The target was dephospho-CoA kinase from Limosilactobacillus: MTKLIGLTGGIATGKSTVSTLLRLSGYPVIDADQLVRQLQTAHSKGLERLTAVFGSGILNADQTLNRQALGSLVFSDQTKLAKLNMVMQPLIRDEIWRQVKNYQKQQIPYVILDAPLLFEENYADECDLVVVVATDHQIQVQRLMKRNGYSQAEAEQRIDSQMPLAEKKRLADIVIDNNGSKEELKRQVAGLIDQMHNNRL

The starting binder was a nanobody of 118 residues: QVQLQESGGGLVQPGGSLRLSCAASGSISSANLMGWYRQVPGKERELVATINRYGKATFADSARGRFTISRGNAKNTVYLQMNNLKPEDTAVYYCWSELPGYVTYETWGQGTQVTVSS

Folding the sequences together gives this model.
């Protein structure tokens, strides 16, 4: 039976490094952000359903999603925002399970769901195990300031837009601590990979 | 289309106070992040304060301790209370809002001038 491992973290915690190491070790990674984009492409089932709910005014002339038009509608209306979430969330779940079933047919023991908003978008319930990549708050702030050129206030704003990392850690089955060196991170991930290789998760 | 409209700017003496208001022209989602940026001519726009959907405020160091931010329910309004104003606070103040999620969207007001001089 293929197990679905949810991989999440906070902004600038180094989740992408962990995701990359897992992929390089031979485990399939489902990128939740990529699924959202795919479900919003022209002629996709996702865009068809969004159009049925919101009307053709959300489409450009070439039948692609007019992100400005849809954004403006849901910006101005909590009920429309709820409808957008209600359309998107089941479609993402269906696609995750479609891919997991395909990997199960290939007898792949573990599949990674890479989802920055795993908890906030309610995908954690789909996972057999949840891994959280965590750092101290000050490290997140400093990394965002360096990486994105943000002021301290802007970095804190971005961090505060998500569920608190402490709460994510509390809900996790495994916490990967990225407060130390790159080598310490690689060692923790190697330990996780060893457990997966030996079917001990 | 929802527009953000600032009010409450003006001329004030050093040490004085102003309350800026920003109202959406219709209702907006409570999930929106709202806040204030300011711009001095010749400089980049800088964040002053934000308030998220849970009421948590974040402030630039220059504003901390002197400014407060609050969110009104009935008008989809955000307020910036600015106390102990200094000449350095002279700028155009812009209301800003962002909706994150499956389709991100941000919008800006037209700005309101705050001038602190004797």
């Amino acid at each position: 039976m293929t197990k679905l491992i949810g991989l999440t973290g906070g902004i600038a915690t180094g989740k992408s490094t962990v995701s990359t190491l897992l992929r390089l070790s031979g485990y399939p990674v489902i990128d939740a952000d990529q699924l959202v984009r795919q479900l919003q492409t022209a002629h996709s089932k996702g865009l068809e359903r969004l159009t049925a709910v919101f009307g053709s005014g959300i489409l450009n002339a070439d039948q692609t999603l007019n992100r400005q038009a849809l954004g403006s509608l849901v910006f101005s209306d909590q009920t429309k925002l709820a409808k957008l979430n209600m359309v998107m969330q089941p479609l993402i779940r269906d696609e995750i399970w479609r891919q997991v079933k395909n990997y199960q047919k290939q007898q792949i023991p573990y599949v990674i769901l890479d989802a920055p908003l795993l908890f906030e978008e309610n995908y954690a319930d789909e996972c057999d195990l949840v891994v959280v990549v965590a750092t101290d708050h000050q490290i997140q702030v400093q990394r965002l300031m360096k990486r994105n050129g943000y002021s301290q206030a802007e970095a804190e704003q971005r961090i505060d837009s998500q569920m608190p990392l402490a709460e994510k850690k509390r809900l996790a089955d495994i916490v990967i601590d990225n407060n130390g060196s790159k080598e310490e991170l690689k060692r923790q991930v190697a330990g996780l990979i060893d457990q997966m290789h030996n079917n001990r998760l | 289309q929802v527009q953000l409209q600032e009010s409450g700017g003006g001329l004030v003496q050093p040490g004085g106070s102003l309350r800026l208001s920003c109202a959406a022209s219709g209702s907006i989602s409570s999930a929106n992040l709202m806040g204030w940026y300011r711009q001095v001519p010749g400089k980049e726009r800088e964040l002053v304060a934000t308030i998220n959907r849970y009421g948590k405020a974040t402030f630039a160091d220059s504003a901390r301790g002197r400014f407060t931010i609050s969110r009104g329910n009935a008008k989809n309004t955000v307020y910036l209370q600015m106390n102990n104003l200094k000449p350095e606070d002279t700028a155009v103040y812009y209301c800003w809002s962002e909706l994150p999620g499956y389709v991100t969207y941000e919008t800006w007001g037209q700005g309101t001038q705050v001038t602190v001089s004797s």

The site was mostly helical and had two sides. On one, the nanobody's CDR1 and CDR3 loops gathered around target F75, while binder Y102 reached into a pocket lined by target V36, L84, M88 and I92. On the other, CDR2 and nearby residues met a polar helix carrying target A153, Q157 and D160. Numbering is sequential along each chain and follows no antibody scheme.

All structures and outcomes here were computed, and none was confirmed by experiment. Each variant was made from the best design so far, called the parent, and compared with it.

Y105A removed a CDR3 tyrosine ring that lay against target Q68, G71, S72 and F75. The predicted interaction suffered badly, and the nanobody could no longer be placed with confidence. Glycine leaves an open patch on a helix surface, and the ring probably covered the one at G71 in a way that alanine could not.

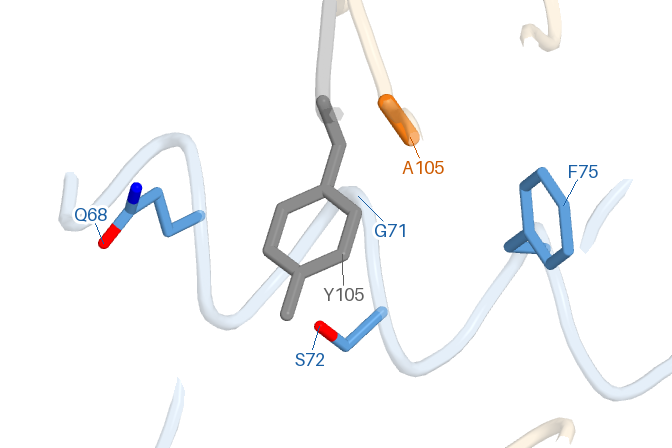
Y105A beside target Q68, G71, S72 and F75, with the old side chain in gray, the new one in orange and target residues in blue. These views use one predicted model apiece and draw its polar contacts as dashes; the discussion ignores those that don't recur across predictions.

S30Y enlarged a CDR1 serine that only grazed target Q78. Introduced into the parent, it produced no net change in predicted binding and was not kept. The tyrosine did rest against Q78, but leaning on a flexible polar side chain may have been worth little.

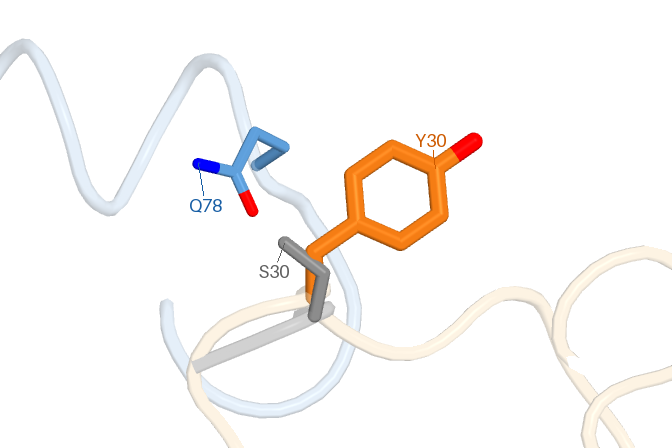
S30Y beside target Q78.

V103G took away a CDR3 side chain that nestled against target R67, L70 and G71. Binding was expected to fall far below the parent's, and no reliable binding arrangement emerged. Glycine both removes hydrophobic surface and frees the backbone, so either effect could have unsettled the loop.

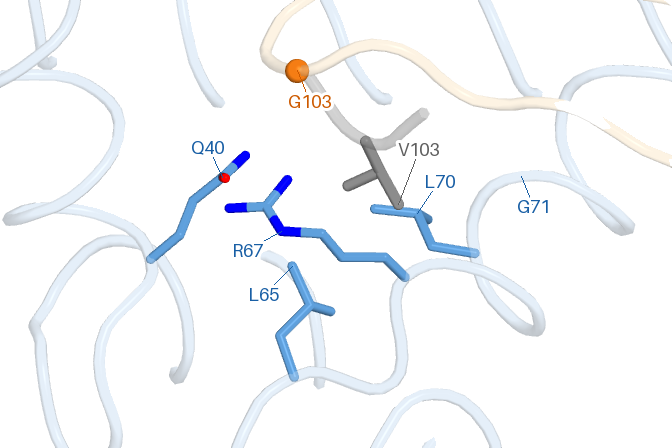
V103G among target Q40, L65, R67, L70 and G71.

L33D/A57E changed a CDR1 leucine that touched target Q157 and a CDR2 alanine with no lasting target contact. Computed binding came out stronger, and this variant became the parent. D33 only brushed Q157 and E57 found no regular partner, but binder L47 now reached Q157, and binder R53 hydrogen-bonded to the backbone of target S161. A compact polar residue at position 33 may have suited this polar helix, although neither mutation was tested alone.

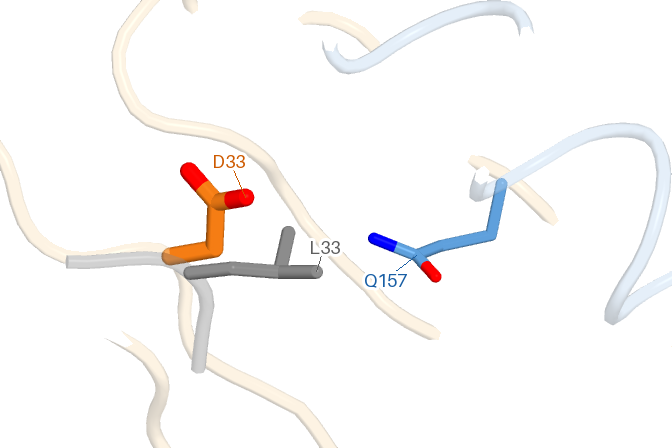
L33D beside target Q157.

Y105I put a branched hydrophobic side chain in place of the ring lying on target Q68, G71, S72 and F75. The prediction was for a looser binder, so tyrosine stayed. Isoleucine still touched Q68, G71 and F75 but missed S72, and a backbone hydrogen bond between binder S30 and target Q78 disappeared. Hydrophobic bulk apparently replaced only part of what the flat ring supplied.

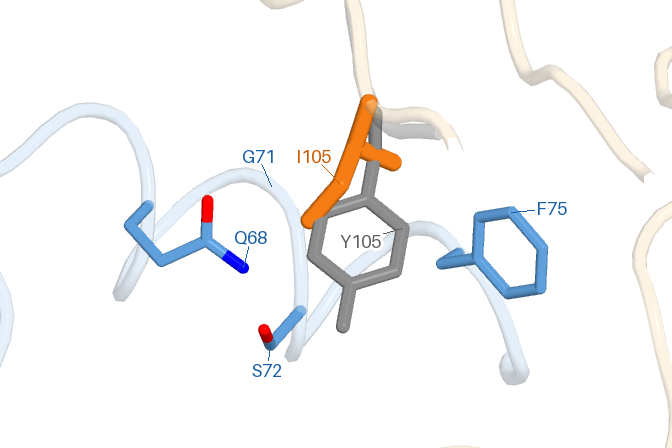
Y105I beside target Q68, G71, S72 and F75.

P100L replaced a CDR3 proline that had no consistent contact with the target. The complex was predicted to form more readily, and the mutation was carried forward. Leucine only skimmed target R158 and S161, but the CDR1 contacts shifted. Binder S27 gained backbone-to-backbone hydrogen bonds with target S76 and Q78, and binder I28 met S76, while binder S29 and S30 lost their backbone bonds to target F75 and Q78. Removing proline's constraint may have let the loops settle better.

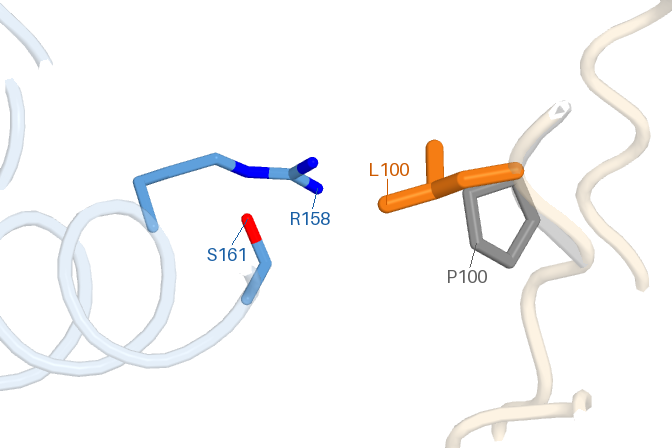
P100L near target R158 and S161.

F59D put a charge in place of a CDR2 phenylalanine that hardly reached target A153. The modelled interaction was essentially unaffected, and the parent stood. Aspartate was just as peripheral, suggesting that this position contributed little. Binder R53 lost its hydrogen bond to target S161 at no evident cost.

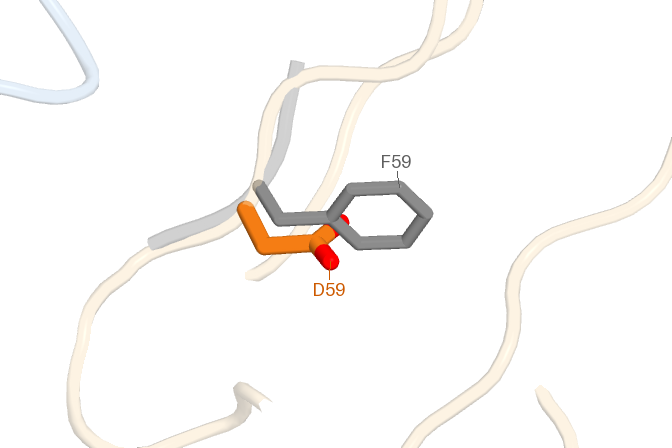
F59D, with no target residue close enough to be drawn.

N52T altered a CDR2 asparagine that hydrogen-bonded to the backbone of target D160. It produced a gain in predicted binding and joined the parent. Threonine kept that bond and also fitted against D160 and S161, while binder Y54 gained contact with target S161. The closer fit seemingly outweighed several losses: binder K56's salt bridge to target D160, binder R53's bond to S161 and binder S29's contact with target Q78.

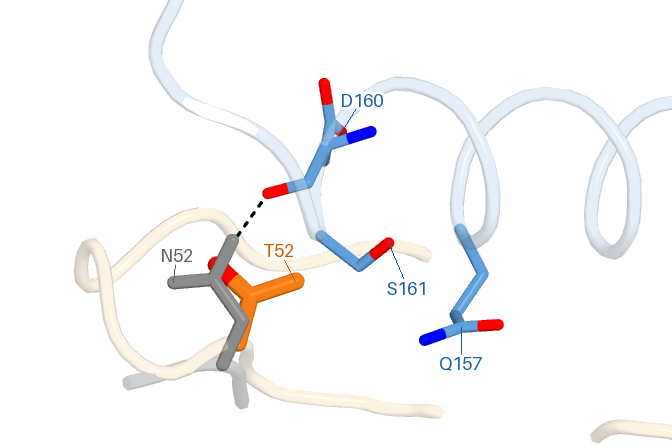
N52T beside target Q157, D160 and S161.

T52R exchanged that threonine, seated against target D160 and S161, for a long, positively charged residue. Binding was expected to decrease sharply, and the variant was dropped. Arginine kept the same local contacts, the K56 salt bridge returned and CDR1 rearranged its hydrogen bonds. However, binder L47 came away from target Q157, and binder Y54 from S161. The extra bulk probably disturbed the nanobody's seating, however attractive a positive charge near D160 might look.

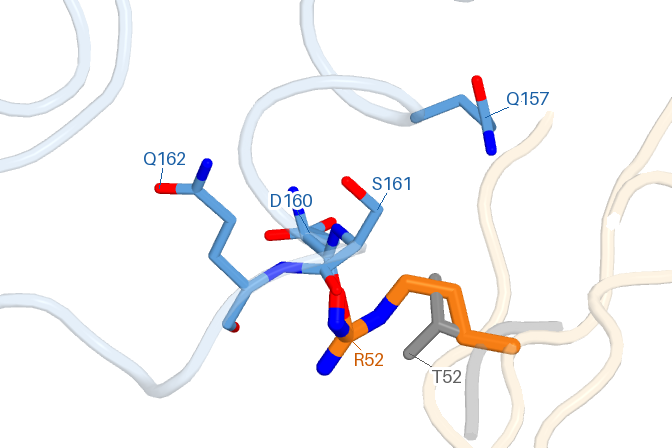
T52R beside target Q157, D160, S161 and Q162.

Y105R swapped the tyrosine covering target Q68, G71, S72 and F75 for arginine. Modelled binding came out weaker than for the parent, which was retained. Arginine touched G71 and F75 and hydrogen-bonded to S72, but lost Q68. Together with alanine and isoleucine, it suggested that a broad aromatic face suited this patch best.

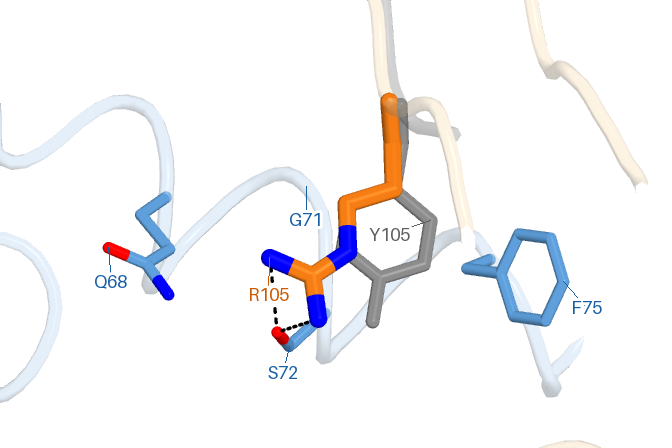
Y105R beside target Q68, G71, S72 and F75.

T52S trimmed a methyl group from the threonine next to target D160 and S161. The nanobody was predicted to be neither tighter nor looser, so threonine remained. Serine preserved the backbone hydrogen bond and the contact with D160, though not with S161. A small hydroxyl-bearing side chain thus seemed to be what mattered, with the methyl optional.

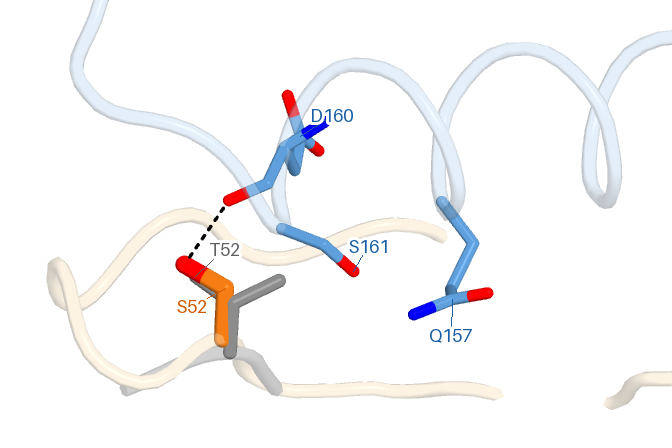
T52S beside target Q157, D160 and S161.

D33Y placed a large ring where the parent's aspartate by now hydrogen-bonded to target Q157. The complex was predicted to form much less readily, and aspartate stayed. Tyrosine pressed against target Q157 and S161 and hydrogen-bonded to both. Across the site, though, binder S27 lost its backbone bonds to target S76 and Q78, and binder I28 left S76. The ring may have won its local contacts by pushing CDR1 out of position.

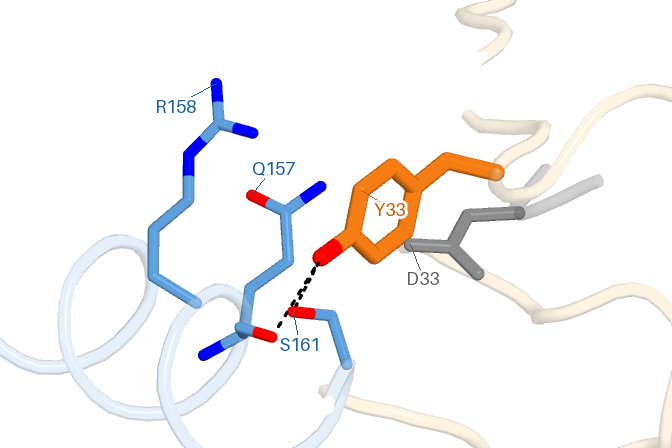
D33Y beside target Q157, R158 and S161.

F59M substituted a flexible hydrophobic residue for the phenylalanine at the fringe of target A153. The computed interaction was about the same, and the mutation was not adopted. Methionine made the same glancing contact as phenylalanine and aspartate, as would be expected of a position at the margin of the interface.

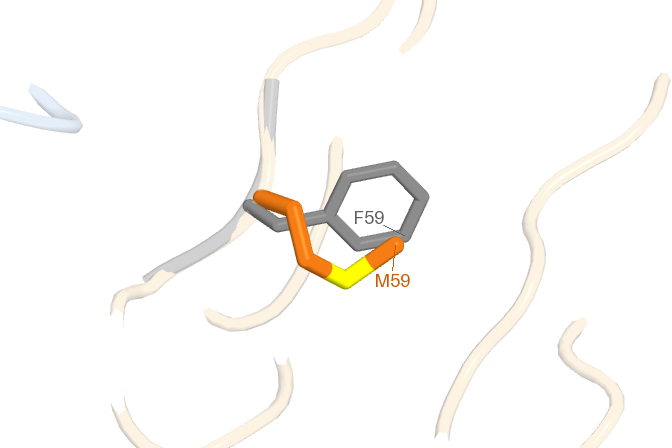
F59M, with no target residue near enough to be shown.

D33H/W96D changed two neighbours of target Q157: the CDR1 aspartate that hydrogen-bonded to it and a CDR3 tryptophan that lay against it. The pair produced a loss in predicted binding and was discarded. Histidine kept a hydrogen bond and leaned on Q157, but D96 made no lasting contact. Binder S27 again lost its backbone bonds, and binder I28 left target F75. Added bulk at 33, the missing ring at 96, or both could have been responsible.

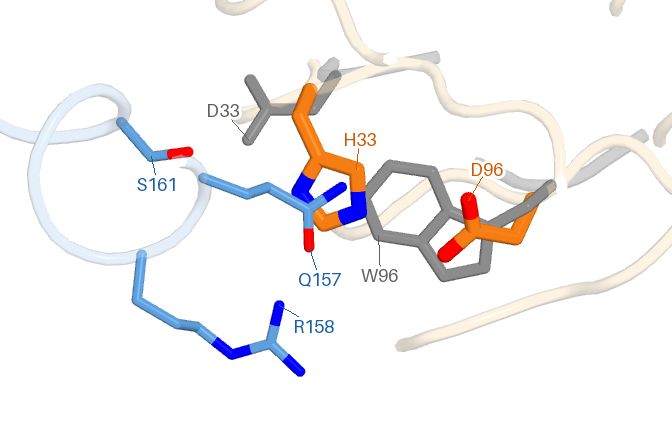
D33H/W96D near target Q157, R158 and S161.

K56E/Y102T reversed the charge of a CDR2 lysine resting on target D160 and shortened the CDR3 tyrosine that filled the pocket and hydrogen-bonded to target E121 and Y123. Binding was expected to drop steeply, leaving the parent in place, and the modelled complex had no dependable geometry. Emptying the pocket was a plausible cause, but so was repulsion between E56 and D160, and this variant could not separate them.

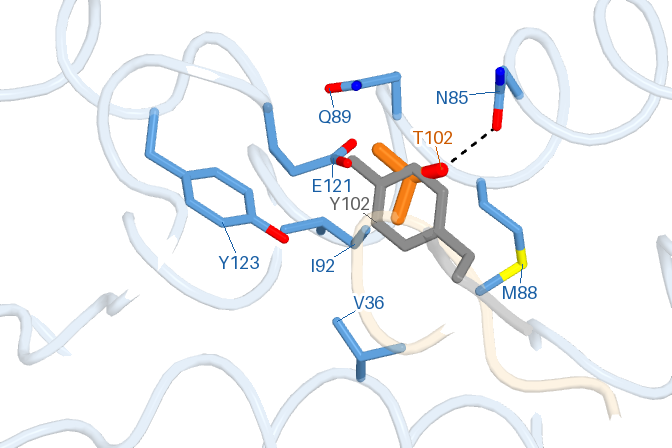
Y102T among target V36, N85, M88, Q89, I92, E121 and Y123.

S29P introduced a rigid residue at a CDR1 serine in light contact with target F75, Q78 and L81. Predicted binding came out about equal to the parent's, and serine was retained. Proline sat more firmly against those residues, and binder L4 reached F75. The contacts did not explain why this brought no gain.

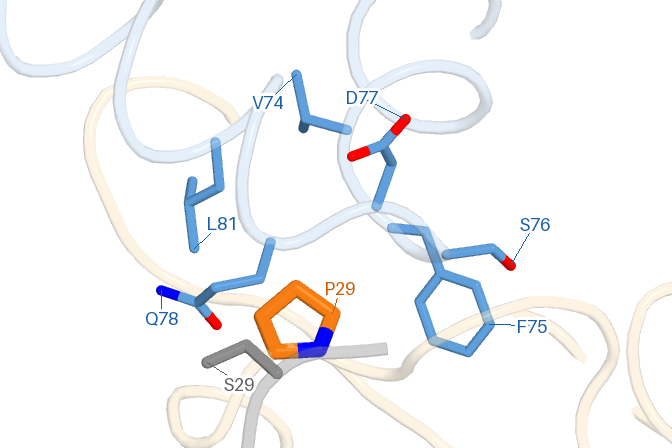
S29P near target F75, Q78, L81 and their neighbours.

Y102F removed just the hydroxyl through which the pocket tyrosine bonded to target E121 and Y123. In the prediction this made the binder neither tighter nor looser, and the parent was unchanged. Phenylalanine gave up those bonds and the contact with target I92, but kept the rest of the pocket contacts and the backbone hydrogen bond with target Q40. The ring therefore appeared to matter more than its hydroxyl.

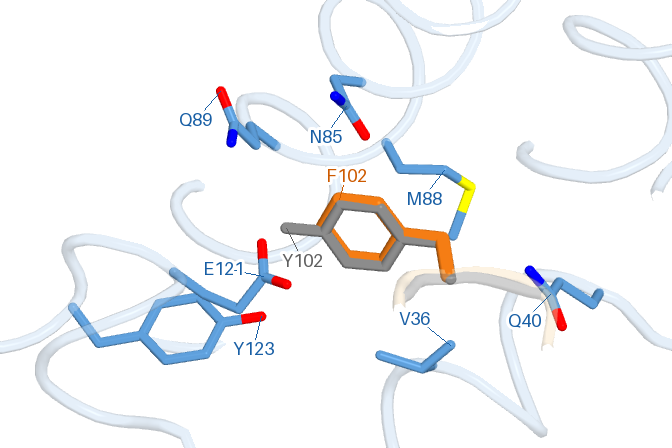
Y102F among target V36, Q40, N85, M88, Q89, E121 and Y123.

The best design overall carried L33D/N52T/A57E/P100L. It was predicted to bind far better than the starting nanobody, with a confidently modelled interface.

Its sequence was: QVQLQESGGGLVQPGGSLRLSCAASGSISSANDMGWYRQVPGKERELVATITRYGKETFADSARGRFTISRGNAKNTVYLQMNNLKPEDTAVYYCWSELLGYVTYETWGQGTQVTVSS

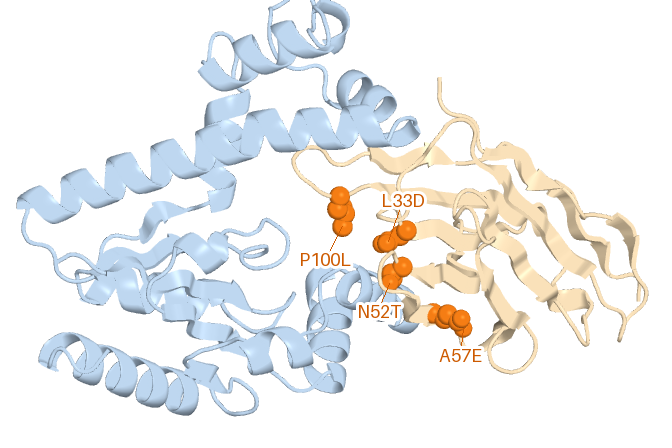
The final complex, with the target in pale blue, the binder in pale orange and the L33D/N52T/A57E/P100L side chains as orange spheres.

Against this target, the predictions favored a hydrophobic CDR3 anchor: tyrosine at binder position 105 over target G71 and F75, valine at 103 beside it, and an aromatic ring, either tyrosine or phenylalanine, at 102 in the pocket. Leucine was preferred to proline at 100. The best design also retained binder L99 against target F75 and a salt bridge from binder E98 to target R158, though neither position was varied.

Along the target's polar helix, the predictions favored compact side chains: threonine or serine at binder position 52, and aspartate at 33, which arrived together with E57 and shared target Q157 with binder W96. The changes tried at binder positions 29, 30 and 59 made little difference. The things to avoid were stripping the CDR3 anchor of its side chains and putting bulky residues at 33 or 52, where local contacts survived or grew while others across the interface were lost.